# Interface swaps in a nanobody against a tRNA-binding domain-containing protein

The target was a tRNA-binding domain-containing protein from Umezawaea, or possibly one domain of it.

Target sequence: MSTDVVVGLVVEVHIHPGGDFIRLAMVDIGSSMVQIVFGGPDLVCAGDFVPVAPPGTRLPGRKKMRRAKFRGQISHGMLGSAAEFGWQPDGPDEVALLNPSGLHPGSRLDGARWPDLQAEMRPGHLELRERWAARLRTPNKVRG

Starting nanobody, numbered sequentially along the chain: EVQLVESGGGLVQAGGSLRLSCVASGITISDKLLAWYRQPPGNERDWVATIFKSKLIYADSVKGRFTVSRDNAKNTLYLQMNSLEPEDTATYYCWDRPSNIWGQGTLVTVSS

Predicted starting complex, target first:
Amino acid sequence: MSTDVVVGLVVEVHIHPGGDFIRLAMVDIGSSMVQIVFGGPDLVCAGDFVPVAPPGTRLPGRKKMRRAKFRGQISHGMLGSAAEFGWQPDGPDEVALLNPSGLHPGSRLDGARWPDLQAEMRPGHLELRERWAARLRTPNKVRG
Amino acid sequence: EVQLVESGGGLVQAGGSLRLSCVASGITISDKLLAWYRQPPGNERDWVATIFKSKLIYADSVKGRFTVSRDNAKNTLYLQMNSLEPEDTATYYCWDRPSNIWGQGTLVTVSS
């Protein structure tokens, strides 16, 4: 019996203390709050609903998900794209955003519903995209 | 036995205010992961707000108008609703996320 991909509600997002392009999310997955490490360019904000692959979830073409440590921070699962979950194999490689209507944290997600579950971007996502676009044009800080 | 009982709903005109209460029994709500949801007539339940410890997050449609608070001494979660709009018409539920327990709901009707 494998753990299914579930709905998560992002409560906080923080910059990873050990890296410039890594972020930490505190994500409500229903029965618990978990920390998940994810890539900085992904457009994830507090208040977002996201698919979460907790430890024990088997993804297409991958081993079972495990807790992992990224530069000193524990990740208790994964935020993933519709492509990574096999819901839209040709889809973009960005963390999927869920329309919150009718969803609650901890619900199992069925990929057959994916196109109808996809959220539109909010102003906060557009601001974040611009910030990351500017940062990628100037990829390194001066060492001090 | 765990129970959540919502109250404070009613009929209010647009622009008005209401304060909903959710009284818990059988659990202690302090530091719990709690939420308000609402179900408009003929629609699914939609997330309104979540409280976890000192963190409060709100759906975009209610930000700036609604405020969640809790009174640990009364074991009660509150939803203060200001600047109400007809689109806020719904049955409002509180939810204890770890136990997956819902209240029975309280109806709010906002007339134009």
């Amino acid at each position: 019996m494998s753990t299914d991909v579930v709905v998560g509600l992002v409560v906080e997002v923080h910059i990873h203390p050990g890296g410039d392009f890594i972020r930490l999310a505190m994500v409500d997955i229903g029965s618990s709050m978990v920390q998940i490490v994810f890539g900085g360019p992904d457009l994830v904000c507090a208040g977002d609903f996201v698919p979460v692959a907790p430890p024990g979830t088997r993804l297409p073409g991958r081993k079972k998900m495990r807790r992992a440590k990224f530069r000193g921070q524990i990740s208790h699962g994964m935020l993933g794209s519709a492509a990574e979950f096999g819901w839209q194999p040709d889809g973009p490689d960005e963390v999927a955003l869920l329309n919150p209507s009718g969803l609650h944290p901890g619900s199992r997600l069925d990929g057959a519903r994916w196109p109808d579950l996809q959220a539109e971007m909010r102003p906060g996502h557009l601001e974040l995209r611009e910030r990351w676009a500017a940062r990628l044009r100037t990829p390194n800080k001066v060492r001090g | 036995e765990v129970q959540l009982v919502e109250s404070g709903g009613g009929l209010v005109q647009a622009g008005g205010s209401l304060r909903l209460s959710c009284v818990a029994s059988g659990i202690t709500i302090s530091d719990k992961l709690l939420a308000w949801y609402r179900q408009p007539p003929g629609n699914e339940r939609d997330w309104v707000a979540t409280i976890f410890k000192s963190k409060l997050i709100y759906a975009d449609s209610v930000k700036g108008r609604f405020t969640v608070s809790r009174d640990n001494a009364k074991n009660t979660l509150y939803l203060q609703m200001n600047s109400l709009e007809p689109e806020d018409t719904a049955t409002y539920y509180c939810w204890d996320r770890p136990s997956n327990i819902w209240g029975q709901g309280t109806l709010v009707t906002v007339s134009s």

All structures and binding effects described here were predicted by computation, and none was measured.

## The CDR3 edge and the CDR2 face

The first mutant swapped P to G at position 98, in the binder's CDR3, and was predicted to impair binding. The proline had only grazed the target's loop residues G30 and S31, yet with glycine the nanobody could not be placed reliably. Such light contact suggested that proline mattered more for restraining the CDR3 backbone. The starting design remained the incumbent.

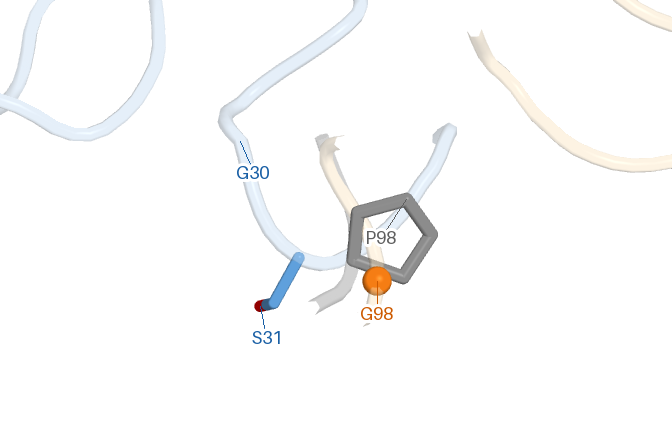
P to G at position 98, overlaid on the earlier pose near target G30 and S31, with the old side chain gray, the new residue orange and the target blue. Only one of the repeated predictions is pictured each time, with dashes for its possible hydrogen bonds; the text follows the consensus of the predictions, so the two can differ.

Swapping I to V at position 57, in CDR2, was expected to enhance affinity, and this mutant became the incumbent. Isoleucine had rested against the target's strand residues L9 and V11, whereas valine met target A46. Valine is also branched and nonpolar but one carbon smaller, so it may have fitted this hydrophobic patch more comfortably.

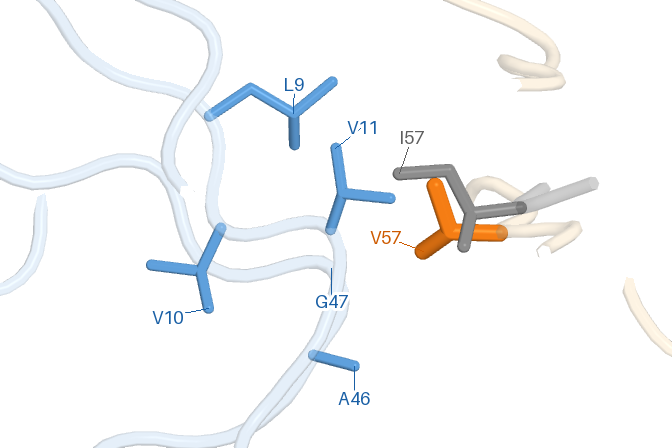
I to V at position 57, beside target L9, V11 and A46.

A swap of P to Y at position 98 was expected to hurt binding badly. The incumbent's proline just brushed target G30, and the tyrosine mutant had no dependable binding mode. Tyrosine probably gave up the backbone restraint while adding a ring too large for the space beside the target loop.

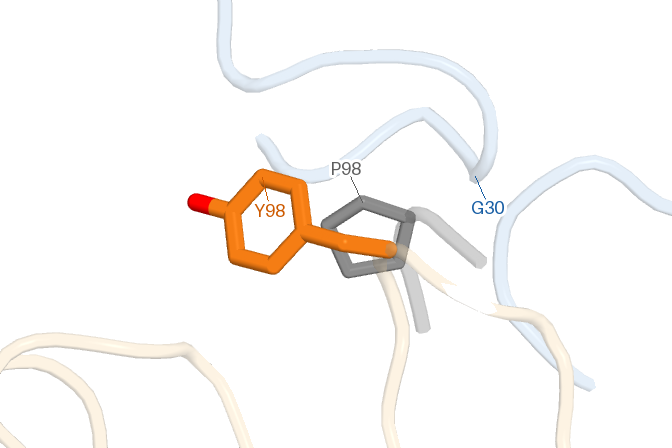
P to Y at position 98, near target G30.

The next mutant combined L to V at position 33, in CDR1, with T to H at position 50, in CDR2, and was predicted to impair binding severely. Binder L33 had lain against target D28 and M33, and binder T50 against target L9. The mutant's placement was uncertain. Histidine may have crowded L9, or valine may have fallen short of its partners, but this pair alone could not separate the two.

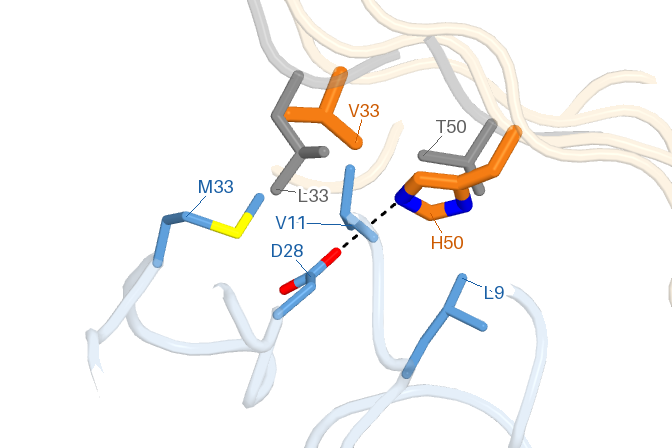
T to H at position 50 and L to V at position 33, with target L9, V11, D28 and M33.

Pairing V to F at position 57 with W to H at position 95 was expected to reduce affinity sharply. Binder V57 had contacted target A46, while W95 in CDR3 had leaned on target H104, and no convincing complex survived their replacement. Phenylalanine could have overfilled the first site, and histidine offered less nonpolar surface at the second. Either might have been responsible.

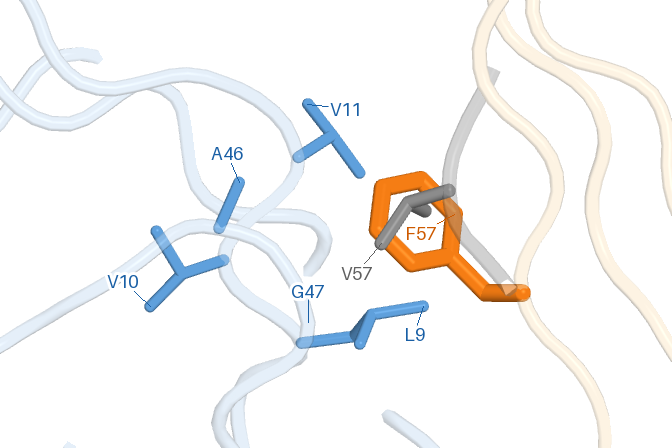
V to F at position 57, among target L9, V11, A46 and G47.

With P to A at position 98, the mutant was expected to bind more weakly. Proline's faint contact with target G30 gave way to an unresolved arrangement. Since glycine, tyrosine and alanine had all fared worse, the likeliest common cause was the loss of the proline ring, with bulk perhaps adding a further penalty.

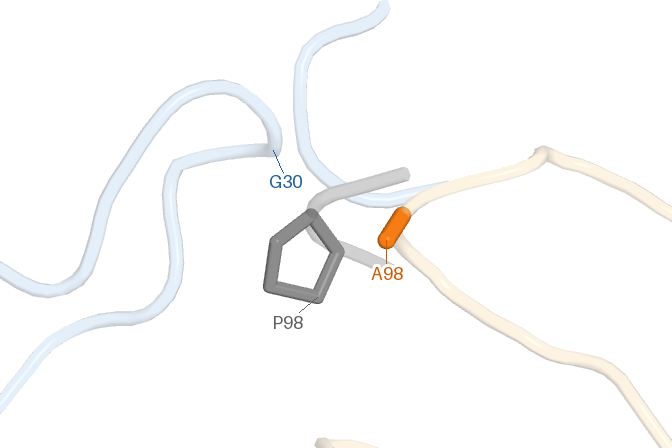
P to A at position 98, next to target G30.

Together, F to R at position 52 and P to G at position 98 were predicted to impair binding greatly. Binder F52 had covered target M33, P98 had skimmed target G30, and the mutant could not be positioned with confidence. The setback exceeded that of the glycine swap alone, albeit on a different incumbent, hinting that charged arginine was a poor partner for methionine.

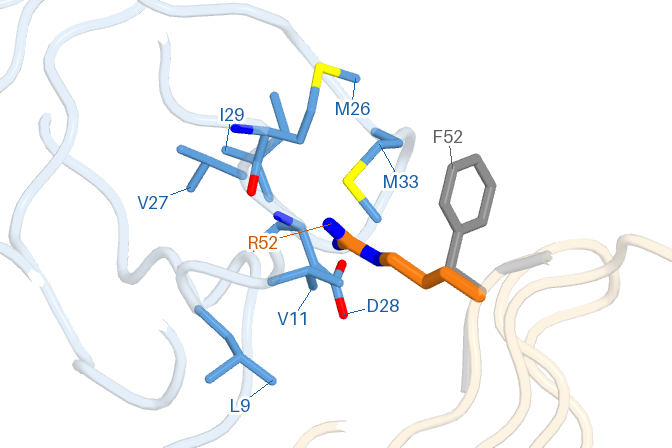
F to R at position 52, overlaid on the earlier pose near target V11, D28 and M33.

## CDR1 and CDR2 against the target strands

Swapping F to H at position 52 was predicted to leave binding about the same, so the incumbent stayed. Histidine lay against target M33 as phenylalanine had. Methionine often associates with aromatic rings, and a smaller, more polar ring apparently sufficed here.

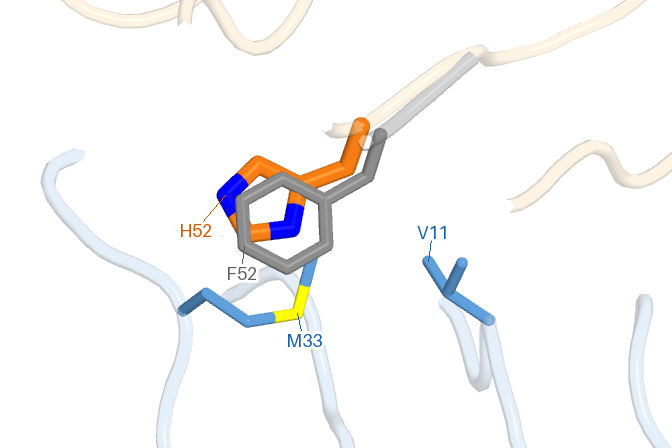
F to H at position 52, with target V11 and M33.

The single swap of T to I at position 50 was expected to reduce affinity steeply. Threonine had sat against target L9, and although isoleucine might seem a natural partner for leucine, no reliable complex emerged. Both replacements tried here were larger than threonine and lacked its hydroxyl, so either size or that group may have mattered.

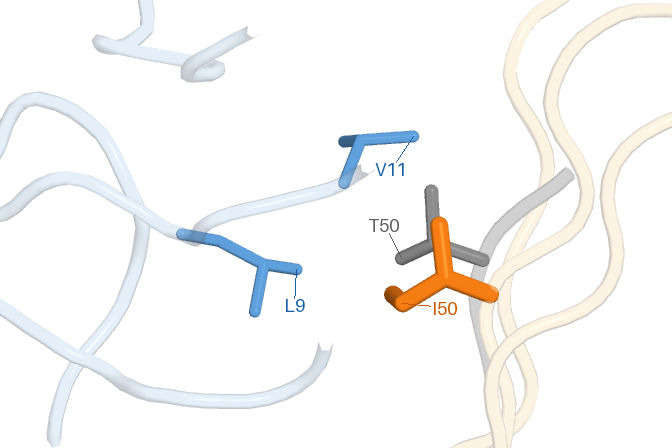
T to I at position 50, facing target L9 and V11.

Changing V to S at position 57 was expected to hurt binding considerably. Valine's contact with target A46 was replaced by an ill-defined interface. Small, polar serine probably covered the hydrophobic patch poorly, so the earlier gain from valine did not reflect a simple preference for smaller residues.

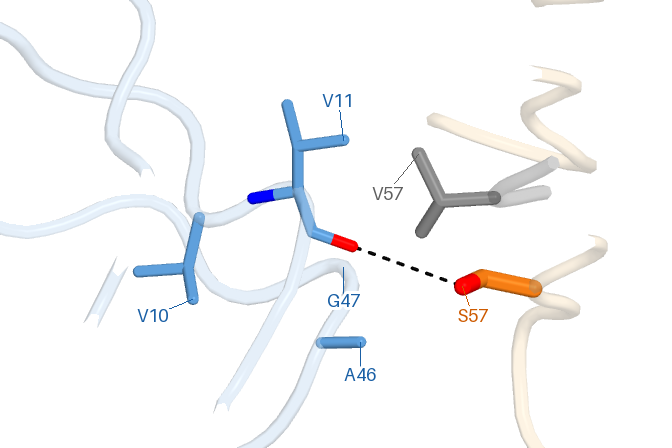
V to S at position 57, near target V11, A46 and G47.

A mutant carrying L to K at position 33 and K to S at position 55 was predicted to impair binding. Binder L33 had touched target D28 and M33, and binder K55 had run alongside target E12. A lysine at 33 might in principle have paired with D28, but the mutant gave no trustworthy structure to support this. The cost could have come from losing leucine's nonpolar contact or the positive charge near E12.

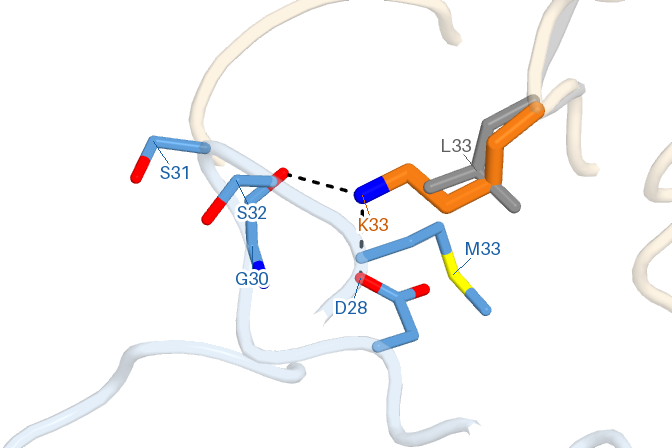
L to K at position 33, beside target D28, S31 and M33.

On its own, L to V at position 33 was expected to leave affinity essentially unchanged, and it was not kept. Valine scarcely reached target D28 and M33. Elsewhere, binder R45 gained a backbone hydrogen bond with target G102 and binder W95 gained contact with target P105, while binder D46 lost its hydrogen bond to the G102 backbone. These shifts may have offset one another. The result also pointed to histidine at 50 as the main liability in the earlier pair.

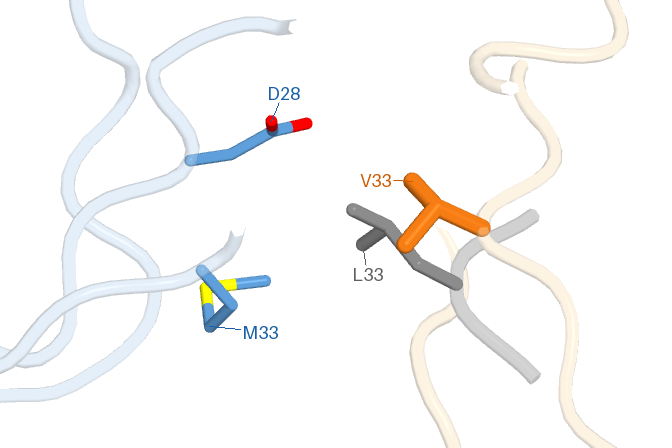
L to V at position 33, with target D28 and M33.

The swap of K to F at position 55 was predicted to impair binding strongly. Lysine had lain against target E12, whereas the phenylalanine mutant found no settled position. A rigid, uncharged ring was plausibly a poor substitute for a flexible, positive side chain beside a glutamate.

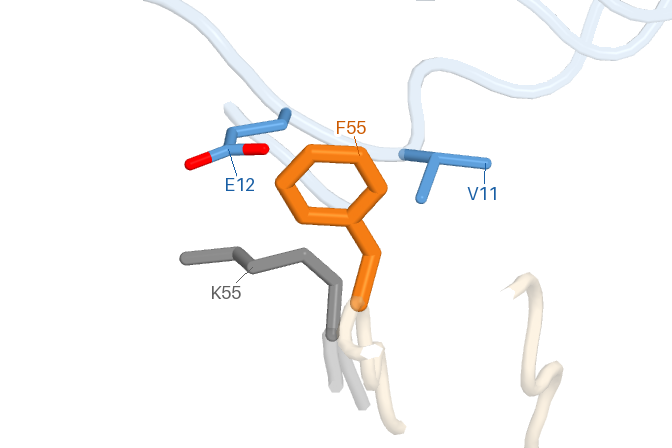
K to F at position 55, near target V11 and E12.

## CDR3 at the target loops, and the neighboring CDRs

Exchanging R to K at position 97 was expected neither to help nor to hurt appreciably, and the incumbent was retained. Binder R97 had formed a salt bridge with target D28 in the starting design, but in the incumbent it contacted target G30 and hydrogen-bonded to the backbone of target P105. Lysine kept only the G30 contact, suggesting that the hydrogen bond contributed little.

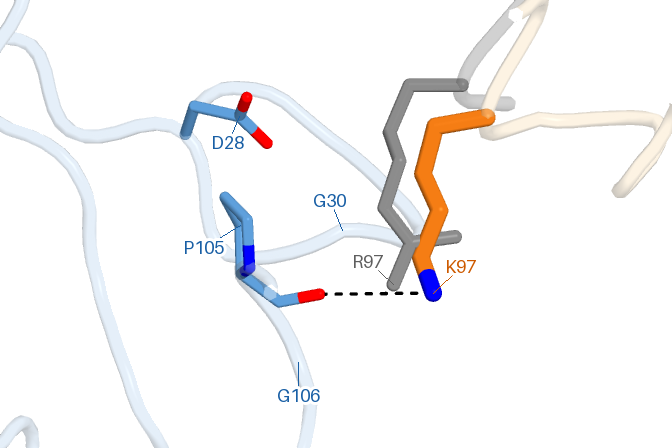
R to K at position 97, among target D28, G30 and P105.

Combining K to Y at position 55 with R to L at position 97 was expected to reduce affinity greatly. The old side chains had met target E12 and target G30 and P105, respectively, while the new ones could not be placed with any certainty. Tyrosine resembled the unfavorable phenylalanine at 55 and might have explained the loss, which left leucine's share unknown.

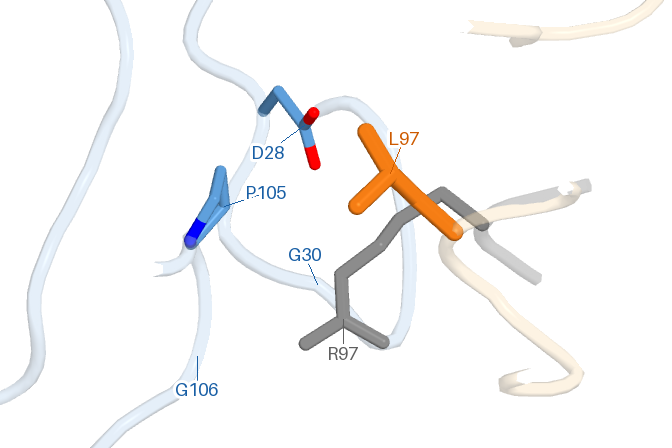
R to L at position 97, overlaid on the earlier pose near target D28, G30 and P105.

The mutant with F to Y at position 52 and S to D at position 54 was predicted to improve binding, and both swaps joined V57 in the new incumbent. Tyrosine preserved the ring contact with target M33, while neither serine nor aspartate at 54 touched the target consistently. The contacts therefore did not explain the gain, and neither swap could be credited alone.

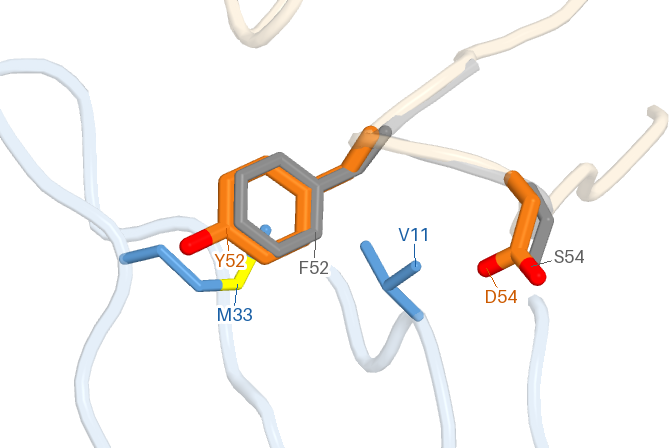
F to Y at position 52 and S to D at position 54, with target V11 and M33.

Introducing L to Y at position 33 alongside R to L at position 97 was expected to hurt binding severely. Binder L33 had rested on target D28 and M33, and binder R97 had engaged target G30 and P105, but the mutant yielded no credible complex. Tyrosine may have been too large for its site. Leucine at 97 had now appeared in two poor mutants, though never by itself.

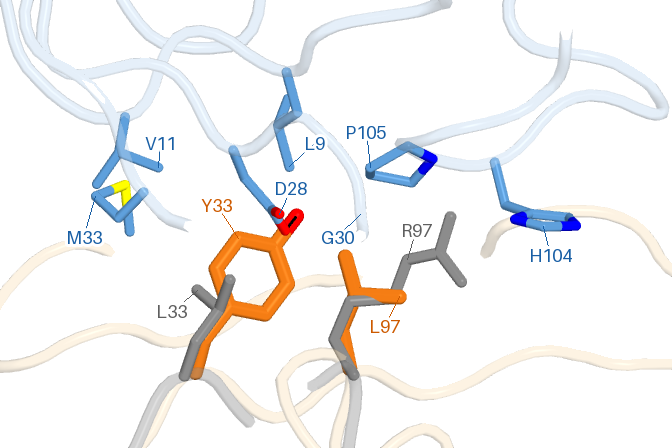
L to Y at position 33 and R to L at position 97, near target D28, G30, M33 and P105.

Swapping R to G at position 97 was expected to enhance affinity greatly, and the mutant became the incumbent. Arginine's contacts with target G30 and P105, including the hydrogen bond, gave way to a light touch on target G30 and S31. Meanwhile, binder R45 gained a backbone hydrogen bond with target G102, and binder D46 settled against target S101 and hydrogen-bonded to it. Removing the side chain may have let the framework seat better, which lysine or leucine might not have allowed. Both gained hydrogen bonds had also been present in the starting design, however, so they were unlikely to be the whole explanation.

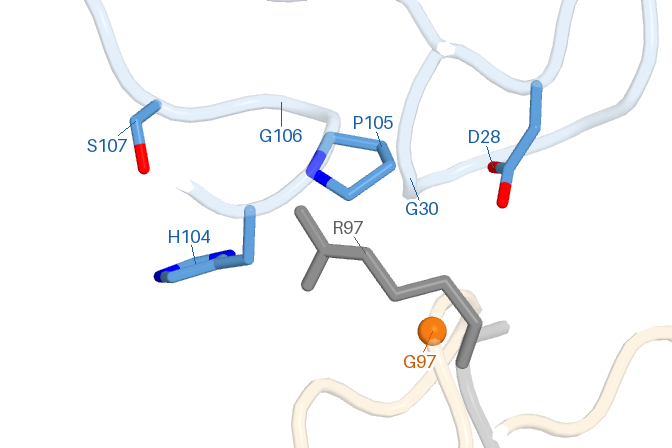
R to G at position 97, among target D28, G30, H104 and P105.

## The assembled interface

The best design carried F to Y at position 52, S to D at position 54, I to V at position 57 and R to G at position 97. It was predicted to bind far better than the starting nanobody, and its interface was modelled with confidence.

Final sequence: EVQLVESGGGLVQAGGSLRLSCVASGITISDKLLAWYRQPPGNERDWVATIYKDKLVYADSVKGRFTVSRDNAKNTLYLQMNSLEPEDTATYYCWDGPSNIWGQGTLVTVSS

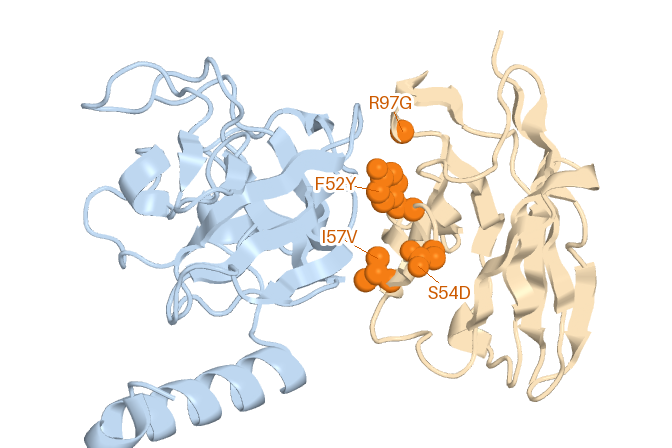
The final complex, with the target pale blue, the binder pale orange and the side chains that differ from the start as orange spheres.

In this model, binder W47, T50 and V57 covered the target patch formed by L9, V11, A46, G47 and F49. Binder L33 and Y52 met target M33, and salt bridges joined binder K55 to target E12 and binder D60 to target R122. The target loop from S101 to P105 was held by binder Y37, E44, R45, D46, W95 and W102. The framework positions were never swapped, and W95 was changed only in a pair, so their importance was inferred mainly from contacts.

The predictions favored a binder with a compact nonpolar valine at 57, threonine at 50, an aromatic ring at 52 (best as tyrosine together with aspartate at 54), lysine at 55, and leucine or valine at 33. In CDR3 they favored glycine at 97 followed by proline at 98. They disfavored serine at 57, isoleucine at 50, phenylalanine at 55 and every tested replacement of P98. Less directly, the paired swaps argued against histidine at 50, arginine at 52 and large rings at 33 or 57.